The target was the translation elongation factor EFTu/EF1A C-terminal domain-containing protein from Strongyloidea, possibly a single domain of it: MALMSVSSKPLCCHRFVASLFLLSHSASHICVGFQATVCIGSVRQTAAIVDMDRPFLEQGKWATVMFELMSAPEHIRSGTPLILRQGRTKGMGEVINVIED

The starting nanobody (VHH), numbered sequentially along its chain, was: QVQLVESGGGSVQAGGSLRLSCAASGNISGIFNMGWFRQGPGKEREGVASIFRRIGYAYYTDSVKGRFTISQDNAKNTIYLQMNSLKPEDTAMYFCAGTTNLRAIIRNPGDFDYWGRGTQVTVSS

Computed backbone of the complex, before any changes:
């Protein structure tokens, strides 16, 4: 097919996978169970790390992370930039895949 | 090295049930997601269901929601697919698959690294 895959569309989800770069953190690292506010376009909500492709994520490093939204499902599009903030903790990344509800 | 072995396939009348098993062996500690794909005659391989092993969360394609249930027994390194209310369109070779890639989803078979040889499911009308 000459036509490439169309752009990802927003999907209603509680869970999604993102890349995450830890910019700063008040402790030595973050791991599964960590909760923070994620900002994804107009979405702003607390999310928890429920899985990660490494045991710990340290400042200045990347991980692939599965997030679970703690309140309500949201419409999220793959490829959208992600900002993570909780107190002094800051991270940035991008939504890779959405696990549709 | 990872090996996946499916069992439980067979023939059944429409409306019937089957339970598939997939036993995993080898170095499976890095596998984040395991699931089932199927390929009907003349069709592309499509995702059916998967389970995120560490959190136990199951995901299903729309065509099987409410009829199929994926589960796991981590002590036996085995996943299962309980298939109820079977339809002729469920006829396919069913493959167990696994991946070390956390970003993998069942919509994309290319994201899965390990594959079983498959087990045939045939549903008569």
């Amino acid at each position: 097919m000459a036509l490439m895959s169309v752009s990802s569309k927003p999907l209603c989800c509680h869970r999604f996978v993102a890349s995450l770069f830890l910019l700063s953190h008040s402790a030595s690292h973050i791991c599964v169970g960590f909760q923070a506010t994620v900002c994804i376009g107009s979405v702003r909500q607390t999310a928890a790390i429920v899985d990660m492709d490494r045991p710990f994520l340290e400042q200045g490093k990347w991980a692939t992370v599965m997030f679970e939204l703690m309140s309500a499902p949201e419409h999220i599009r793959s490829g959208t930039p992600l900002i993570l903030r909780q107190g002094r903790t800051k991270g940035m990344g991008e939504v890779i895949n959405v696990i549709e509800d | 090295q990872v090996q996946l072995v499916e069992s439980g396939g067979g023939s059944v009348q429409a409306g019937g049930s089957l339970r598939l098993s997939c036993a995993a062996s080898g170095n499976i500690s890095g596998i984040f997601n395991m699931g089932w794909f199927r390929q009907g005659p003349g069709k592309e391989r499509e995702g059916v269901a998967s389970i995120f092993r560490r959190i136990g969360y199951a995901y299903y394609t729309d065509s099987v929601k409410g009829r199929f249930t994926i589960s796991q027994d981590n002590a036996k390194n085995t996943i299962y697919l309980q298939m109820n209310s079977l339809k002729p369109e469920d006829t396919a070779m069913y493959f167990c698959a696994g991946t070390t890639n956390l970003r993998a989803i069942i919509r994309n078979p290319g994201d899965f690294d390990y594959w079983g040889r498959g087990t045939q499911v045939t549903v008569s009308s």

Every structure and effect on binding described here came from computation, and none was measured.

## Design 1: Arg54Tyr + Leu102Gln

In the Arg54Tyr + Leu102Gln variant, the binder's predicted hold on the target was weaker. CDR2 traded a positive charge for an aromatic ring, and CDR3 a hydrophobic side chain for an amide. Neither the starting nanobody nor the variant could be placed reliably on the target, so contacts could not explain the result. The starting sequence remained the working design.

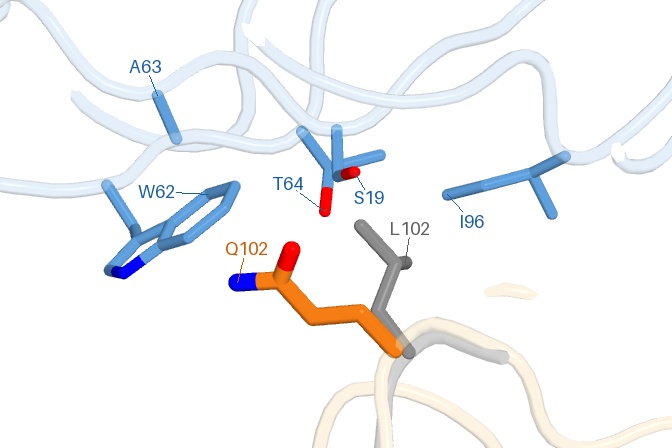
Leu102Gln is shown with target Ser19, Trp62, Thr64 and Ile96, the old binder overlaid on the new pose (old side chain gray, new orange, target blue). Only one of the repeated predictions is pictured each time, with dashes for its possible hydrogen bonds; some don't hold up in repeat predictions, and the text doesn't count them.

## Design 2: Arg54Pro + Arg107Lys

The computed verdict on Arg54Pro + Arg107Lys was that binding worsened. Proline removed a charge and restricted the CDR2 backbone, while lysine kept the CDR3 charge with fewer hydrogen-bond donors. Without a dependable pose, the two effects could not be traced, and both substitutions were dropped.

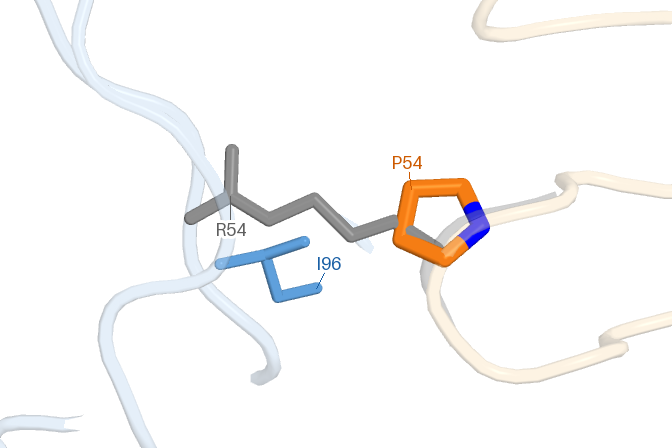
Arg54Pro is shown with target Ile96, the old binder overlaid on the new pose.

## Design 3: Tyr57Ser + Ile105Leu

Following Tyr57Ser + Ile105Leu, the modelled complex showed impaired binding. Serine kept a hydroxyl in CDR2 but gave up the ring, and leucine shifted a side-chain branch in CDR3. The first was the larger chemical change, but the uncertain pose offered no grounds for blaming it. Neither was kept.

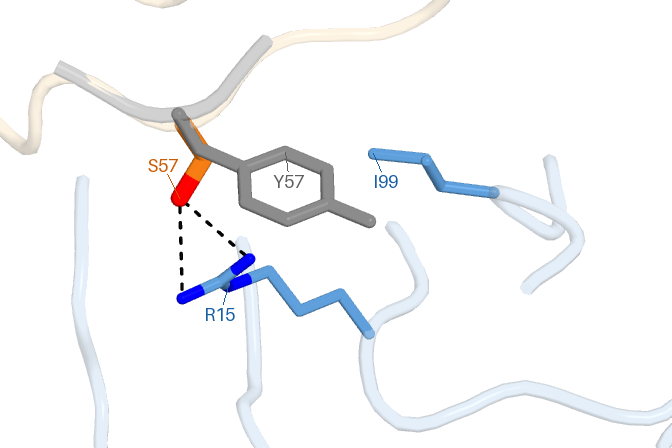
Tyr57Ser is shown with target Arg15 and Ile99.

## Design 4: Ile55Met + Tyr59Arg

Ile55Met + Tyr59Arg was predicted to impair binding. Both substitutions put long, flexible side chains into CDR2, and arginine added a positive charge. The binder's position stayed unresolved, leaving no contacts to interpret, and the working design was unchanged.

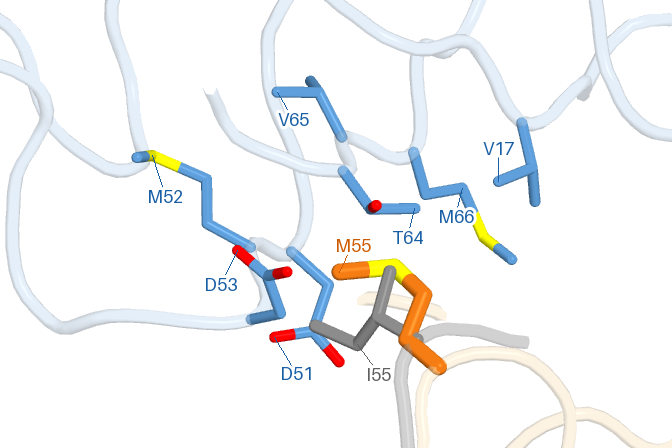
Ile55Met is shown with target Asp51, Met52, Thr64 and Met66, the old binder overlaid on the new pose.

## Design 5: Phe32Met + Ile105Leu

When Phe32Met + Ile105Leu was compared with the working design, the predicted advantage in binding lay with the working design. CDR1 exchanged a rigid ring for a flexible chain, and no reliable pose emerged. Leu105 in CDR3 had now appeared in two discarded designs, but never alone, so its own effect was unknown.

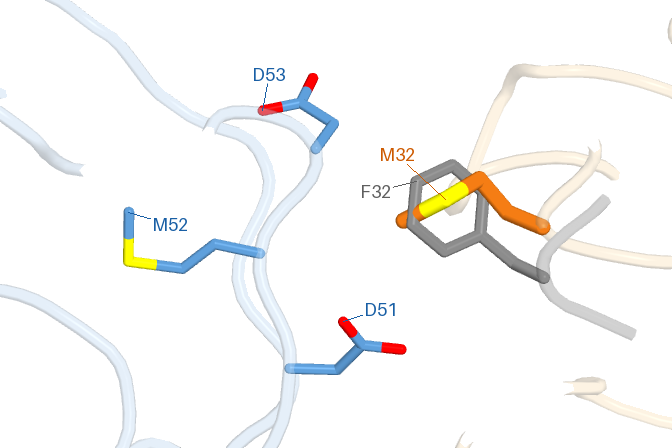
Phe32Met is shown with target Asp51, Met52 and Asp53.

## Design 6: Tyr57Ile + Arg107Trp

Once Tyr57Ile + Arg107Trp was in the sequence, expected affinity was lower. Both CDR2 and CDR3 became more hydrophobic, which generally helps only when the added surface fits against the target. The model established no such fit, and the pair was set aside.

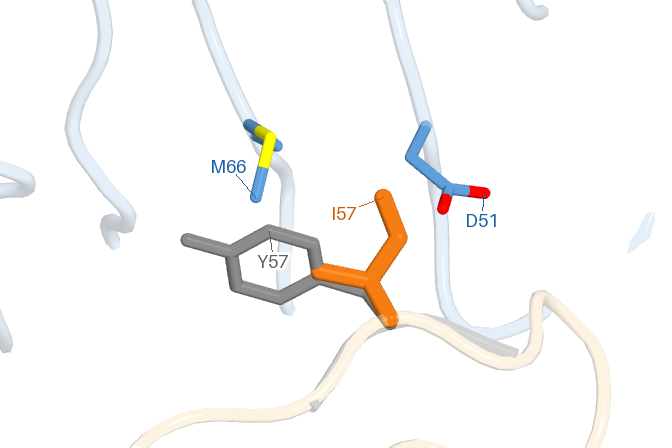
Tyr57Ile is shown with target Asp51 and Met66, the old binder overlaid on the new pose.

## Design 7: Ile55Thr + Asn108Arg

With Ile55Thr + Asn108Arg, the binder's modelled grip on the target weakened. Position 55 in CDR2 became smaller and more polar, while position 108 in CDR3 became longer and positively charged. The placement was again too uncertain to supply a reason, and neither substitution was retained.

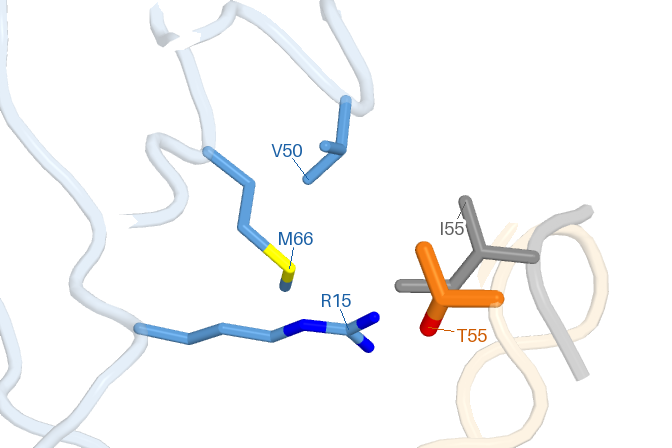
Ile55Thr is shown with target Arg15, Val50 and Met66.

## Design 8: Phe32Leu + Arg107His

For Phe32Leu + Arg107His, the verdict was poorer predicted binding. Leucine kept the CDR1 position hydrophobic without a ring, and histidine made the CDR3 position shorter and mostly neutral. No trustworthy contacts accounted for the decline, and the starting sequence stayed in place.

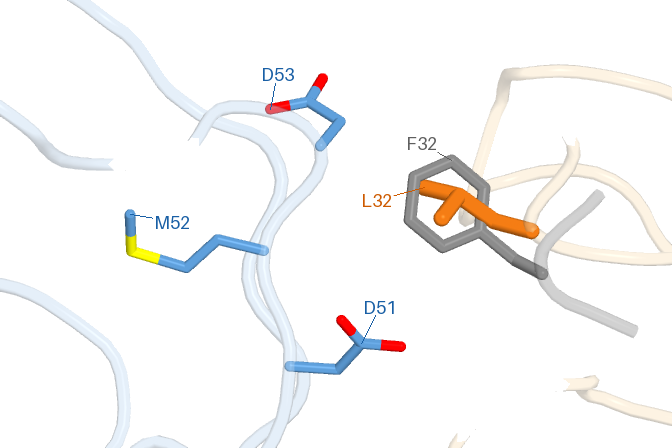
Phe32Leu is shown with target Asp51, Met52 and Asp53.

## Design 9: Ile55Val + Arg103Ser

Following Ile55Val + Arg103Ser, the complex showed greatly improved predicted binding, and a credible pose appeared where there had been none. In CDR2, Val55 packed against target Val50. In CDR3, Ser103 rested on target Ile96 and formed a backbone hydrogen bond to target Asn97.

All of those target residues lay in strands. Both substitutions shortened a side chain, which may have let the loops settle closely against the strands, although neither could be credited alone. This variant became the working design.

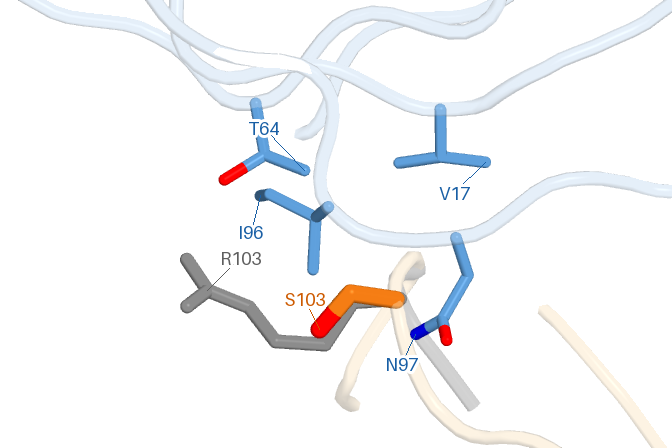
Arg103Ser is shown with target Val17, Thr64, Ile96 and Asn97.

## Design 10: Val55Ser + Leu102Ile

Val55Ser + Leu102Ile was predicted to impair binding severely, and the pose became unreliable. In the working design, Val55 had met target Val50, and Leu102 in CDR3 had nestled against target Asp51, Met52, Thr64 and Val65. Serine offered less nonpolar surface, while isoleucine, branching nearer the backbone, may have fitted poorly where leucine had sat. The pair was rejected.

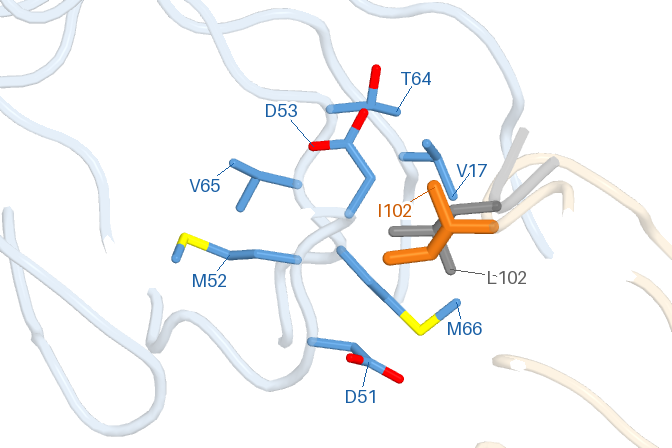
Leu102Ile is shown with target Asp51, Met52, Thr64 and Val65.

## Design 11: Val55Met + Tyr57Ala

Set against the working design, Val55Met + Tyr57Ala was at a large disadvantage in computed binding and had no dependable pose. Tyr57 in CDR2 had hydrogen-bonded to target Arg15 and Glu68 and packed against Arg15 and Met66. Alanine lacked both the ring and the hydroxyl, and methionine may have been too long beside target Val50. Neither was carried forward.

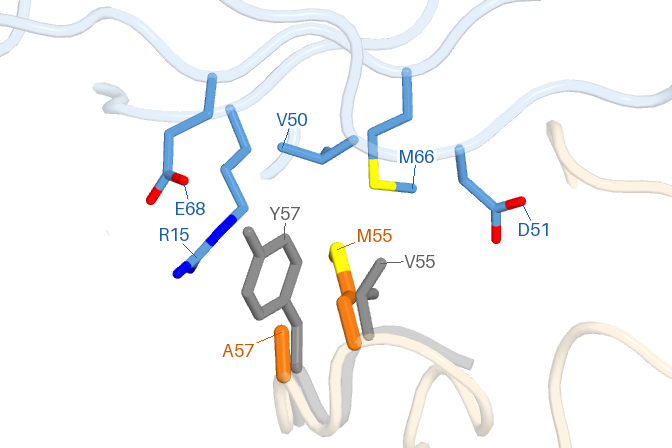
Val55Met + Tyr57Ala is shown with target Arg15, Val50, Met66 and Glu68.

## Design 12: Phe32Trp + Leu102Lys

With Phe32Trp + Leu102Lys in the sequence, predicted affinity was far lower, and the binder could no longer be placed with confidence. Phe32 in CDR1 had lain against target Asp51, Met52 and Asp53, sharing the first two with binder Leu102. A larger ring may have crowded this patch, or lysine may have been costly to bury despite the nearby aspartates. Both were discarded.

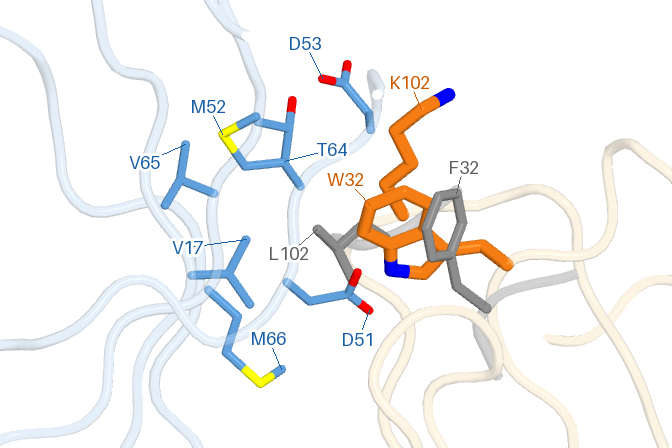
Phe32Trp + Leu102Lys is shown with target Asp51, Met52, Asp53 and Val65.

## Design 13: Tyr57Met + Leu102Thr

In the Tyr57Met + Leu102Thr variant, the computed hold was much weaker and the pose uncertain. Methionine had no hydroxyl to reproduce tyrosine's hydrogen bonds with target Arg15 and Glu68. Threonine was plausibly too short and polar to replace leucine against target Met52 and Val65. Design 9 remained the working design.

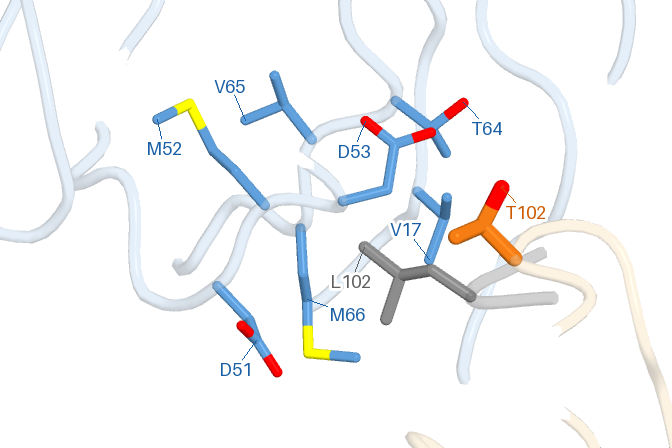
Leu102Thr is shown with target Asp51, Met52, Thr64 and Val65, the variant overlaid on the earlier pose.

## Design 14: Phe52Ser + Tyr59His

The verdict on Phe52Ser + Tyr59His, both in CDR2, was that modelled binding worsened sharply. Phe52 had packed against target Met66 and Ile99, whereas serine only grazed Met66. Tyr59 had brushed target Glu100, and histidine made no lasting contact.

Binder Tyr57 also lost its packing against target Met66, suggesting that the replaced rings had helped to position a neighbor as well as touching the target themselves. The pair was dropped.

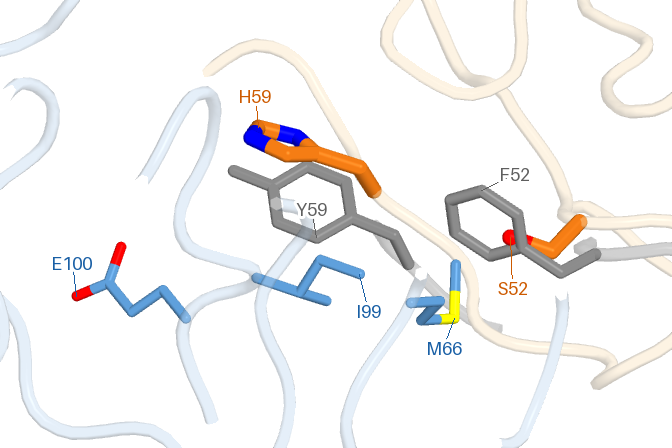
Phe52Ser + Tyr59His is shown with target Met66, Ile99 and Glu100.

## Design 15: Arg54Asn + Tyr57Asp

After Arg54Asn + Tyr57Asp, the complex showed heavily impaired predicted binding. Binder Arg54 had packed against target Asp51, formed a salt bridge with it and hydrogen-bonded to the backbone of target Met52. The shorter, neutral asparagine kept none of this. Asp57 likewise lost tyrosine's contacts with target Arg15, Met66 and Glu68, and the pose shifted.

An acid near target Arg15 might have looked attractive, but no steady pairing formed. Losing both CDR2 anchors probably let the binder move, and the variant was not kept.

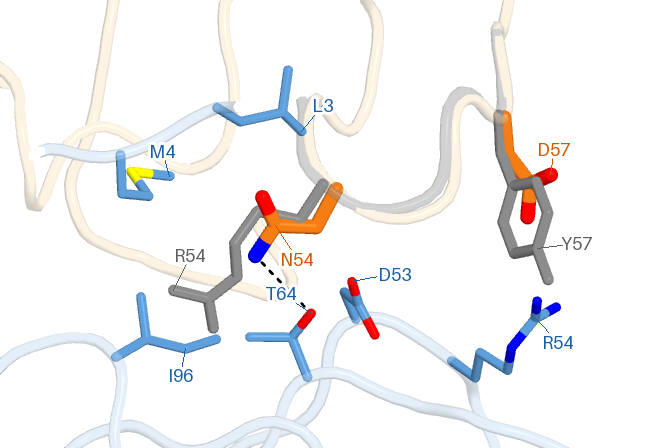
Binder Arg54Asn + Tyr57Asp is shown with the target's Leu3, Met4, Asp53, Arg54, Thr64 and Ile96, the old binder overlaid on the new pose.

## Design 16: Asn33Ala + Ser103Asp

Asn33Ala + Ser103Asp was computed to impair binding greatly, leaving no reliable pose. Asn33 in CDR1 had made no persistent target contact, while Ser103 had engaged target Ile96 and Asn97. A charged aspartate beside that hydrophobic isoleucine was a plausible cause, though Asn33 could have supported the binder's own loop shape. The working design stood.

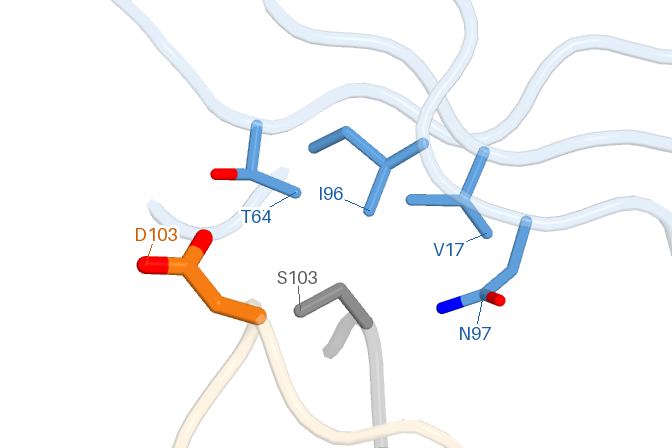
Ser103Asp is shown with target Ile96 and Asn97, the variant overlaid on the earlier pose.

## Design 17: Tyr57Phe + Ser103Ala

Between Tyr57Phe + Ser103Ala and the working design, the predicted advantage in binding went to the variant. Each substitution removed a hydroxyl. Phe57 gave up the hydrogen bonds to target Arg15 and Glu68, still packed against Arg15, and met Ile99 instead of Met66. Ala103 preserved serine's packing on target Ile96 and the backbone hydrogen bond to Asn97.

Elsewhere, binder Val55 gained packing against target Asp51, binder Tyr59 settled onto target Glu100, and binder Arg107 gained a hydrogen bond to the backbone of target Val98. A closer overall fit may have outweighed the lost hydrogen bonds. Both substitutions entered the working design, their separate contributions unknown.

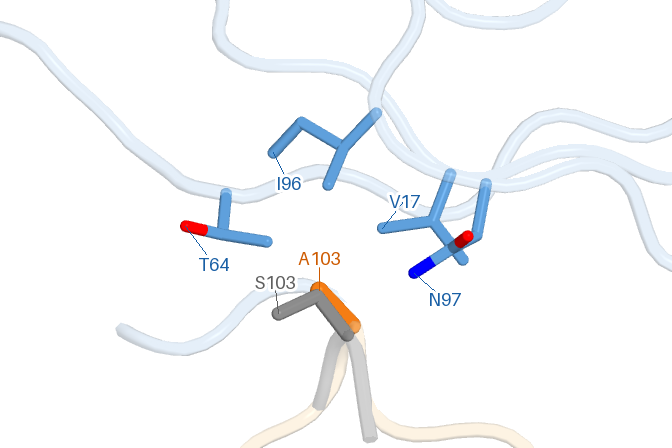
Ser103Ala is shown with target Val17, Thr64, Ile96 and Asn97.

## Design 18: Ala103Ser + Arg107Asn

Once Ala103Ser + Arg107Asn was in CDR3, expected affinity was far lower. Serine kept alanine's contacts with target Ile96 and Asn97, but asparagine lost arginine's salt bridge to target Glu100 and its hydrogen bond to the Val98 backbone. Binder Val55 and Tyr59 also lost their packing on target Asp51 and Glu100, respectively. The contacts pointed toward the loss of arginine's reach and charge, although the restored hydroxyl could have contributed. Neither substitution was kept.

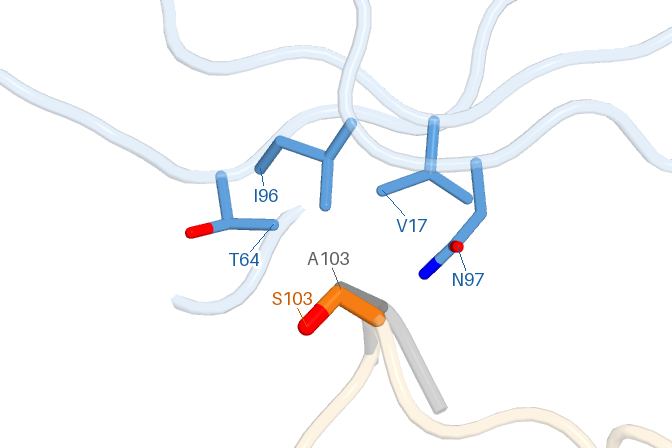
Ala103Ser is shown with target Val17, Thr64, Ile96 and Asn97.

## What the predictions favored

Design 17 was the best overall, carrying Ile55Val + Tyr57Phe + Arg103Ala relative to the start. Its predicted binding was far better than the starting nanobody's, and its interface was modelled with moderate confidence.

Its sequence was: QVQLVESGGGSVQAGGSLRLSCAASGNISGIFNMGWFRQGPGKEREGVASIFRRVGFAYYTDSVKGRFTISQDNAKNTIYLQMNSLKPEDTAMYFCAGTTNLAAIIRNPGDFDYWGRGTQVTVSS

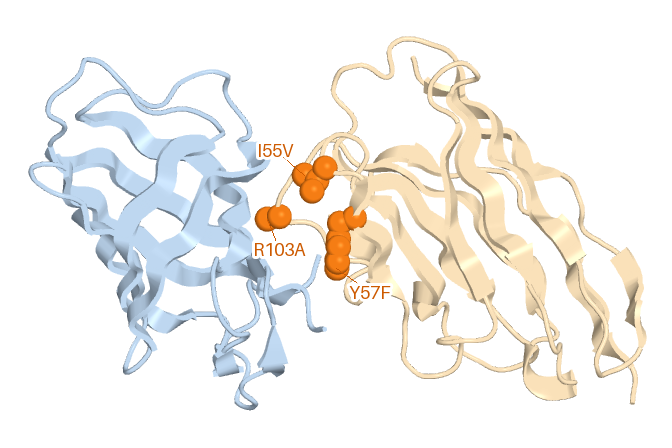
The final complex is shown with the target pale blue, the binder pale orange, and the side chains from Ile55Val + Tyr57Phe + Arg103Ala as orange spheres.

The predictions favored compact side chains at binder positions 55 and 103: valine against target Val50 and Asp51, and alanine or serine against target Ile96, with a backbone hydrogen bond to Asn97. Larger nonpolar residues supplied further packing. Binder Phe32 and Leu102 shared the patch around target Met52, binder Phe52 and Phe57 together covered target Arg15, Met66 and Ile99, binder Tyr59 met target Ile99 and Glu100, and binder Ile105 touched target Asn97.

Arginines were preferred at binder positions 54 and 107, where they paired with target Asp51 and Glu100, respectively, and also reached the target backbone. In the framework, Lys65 hydrogen-bonded to the backbone of target Asp101, while Asp62 lay close to the like charge of target Glu100, a possible liability that went untested.

Because substitutions always came in pairs, each positional preference remained an inference. With that limit, the predictions argued against long or polar side chains at binder position 55, charge at 103, replacing Leu102 or either arginine, and removing the aromatic rings at 32, 52 and 57.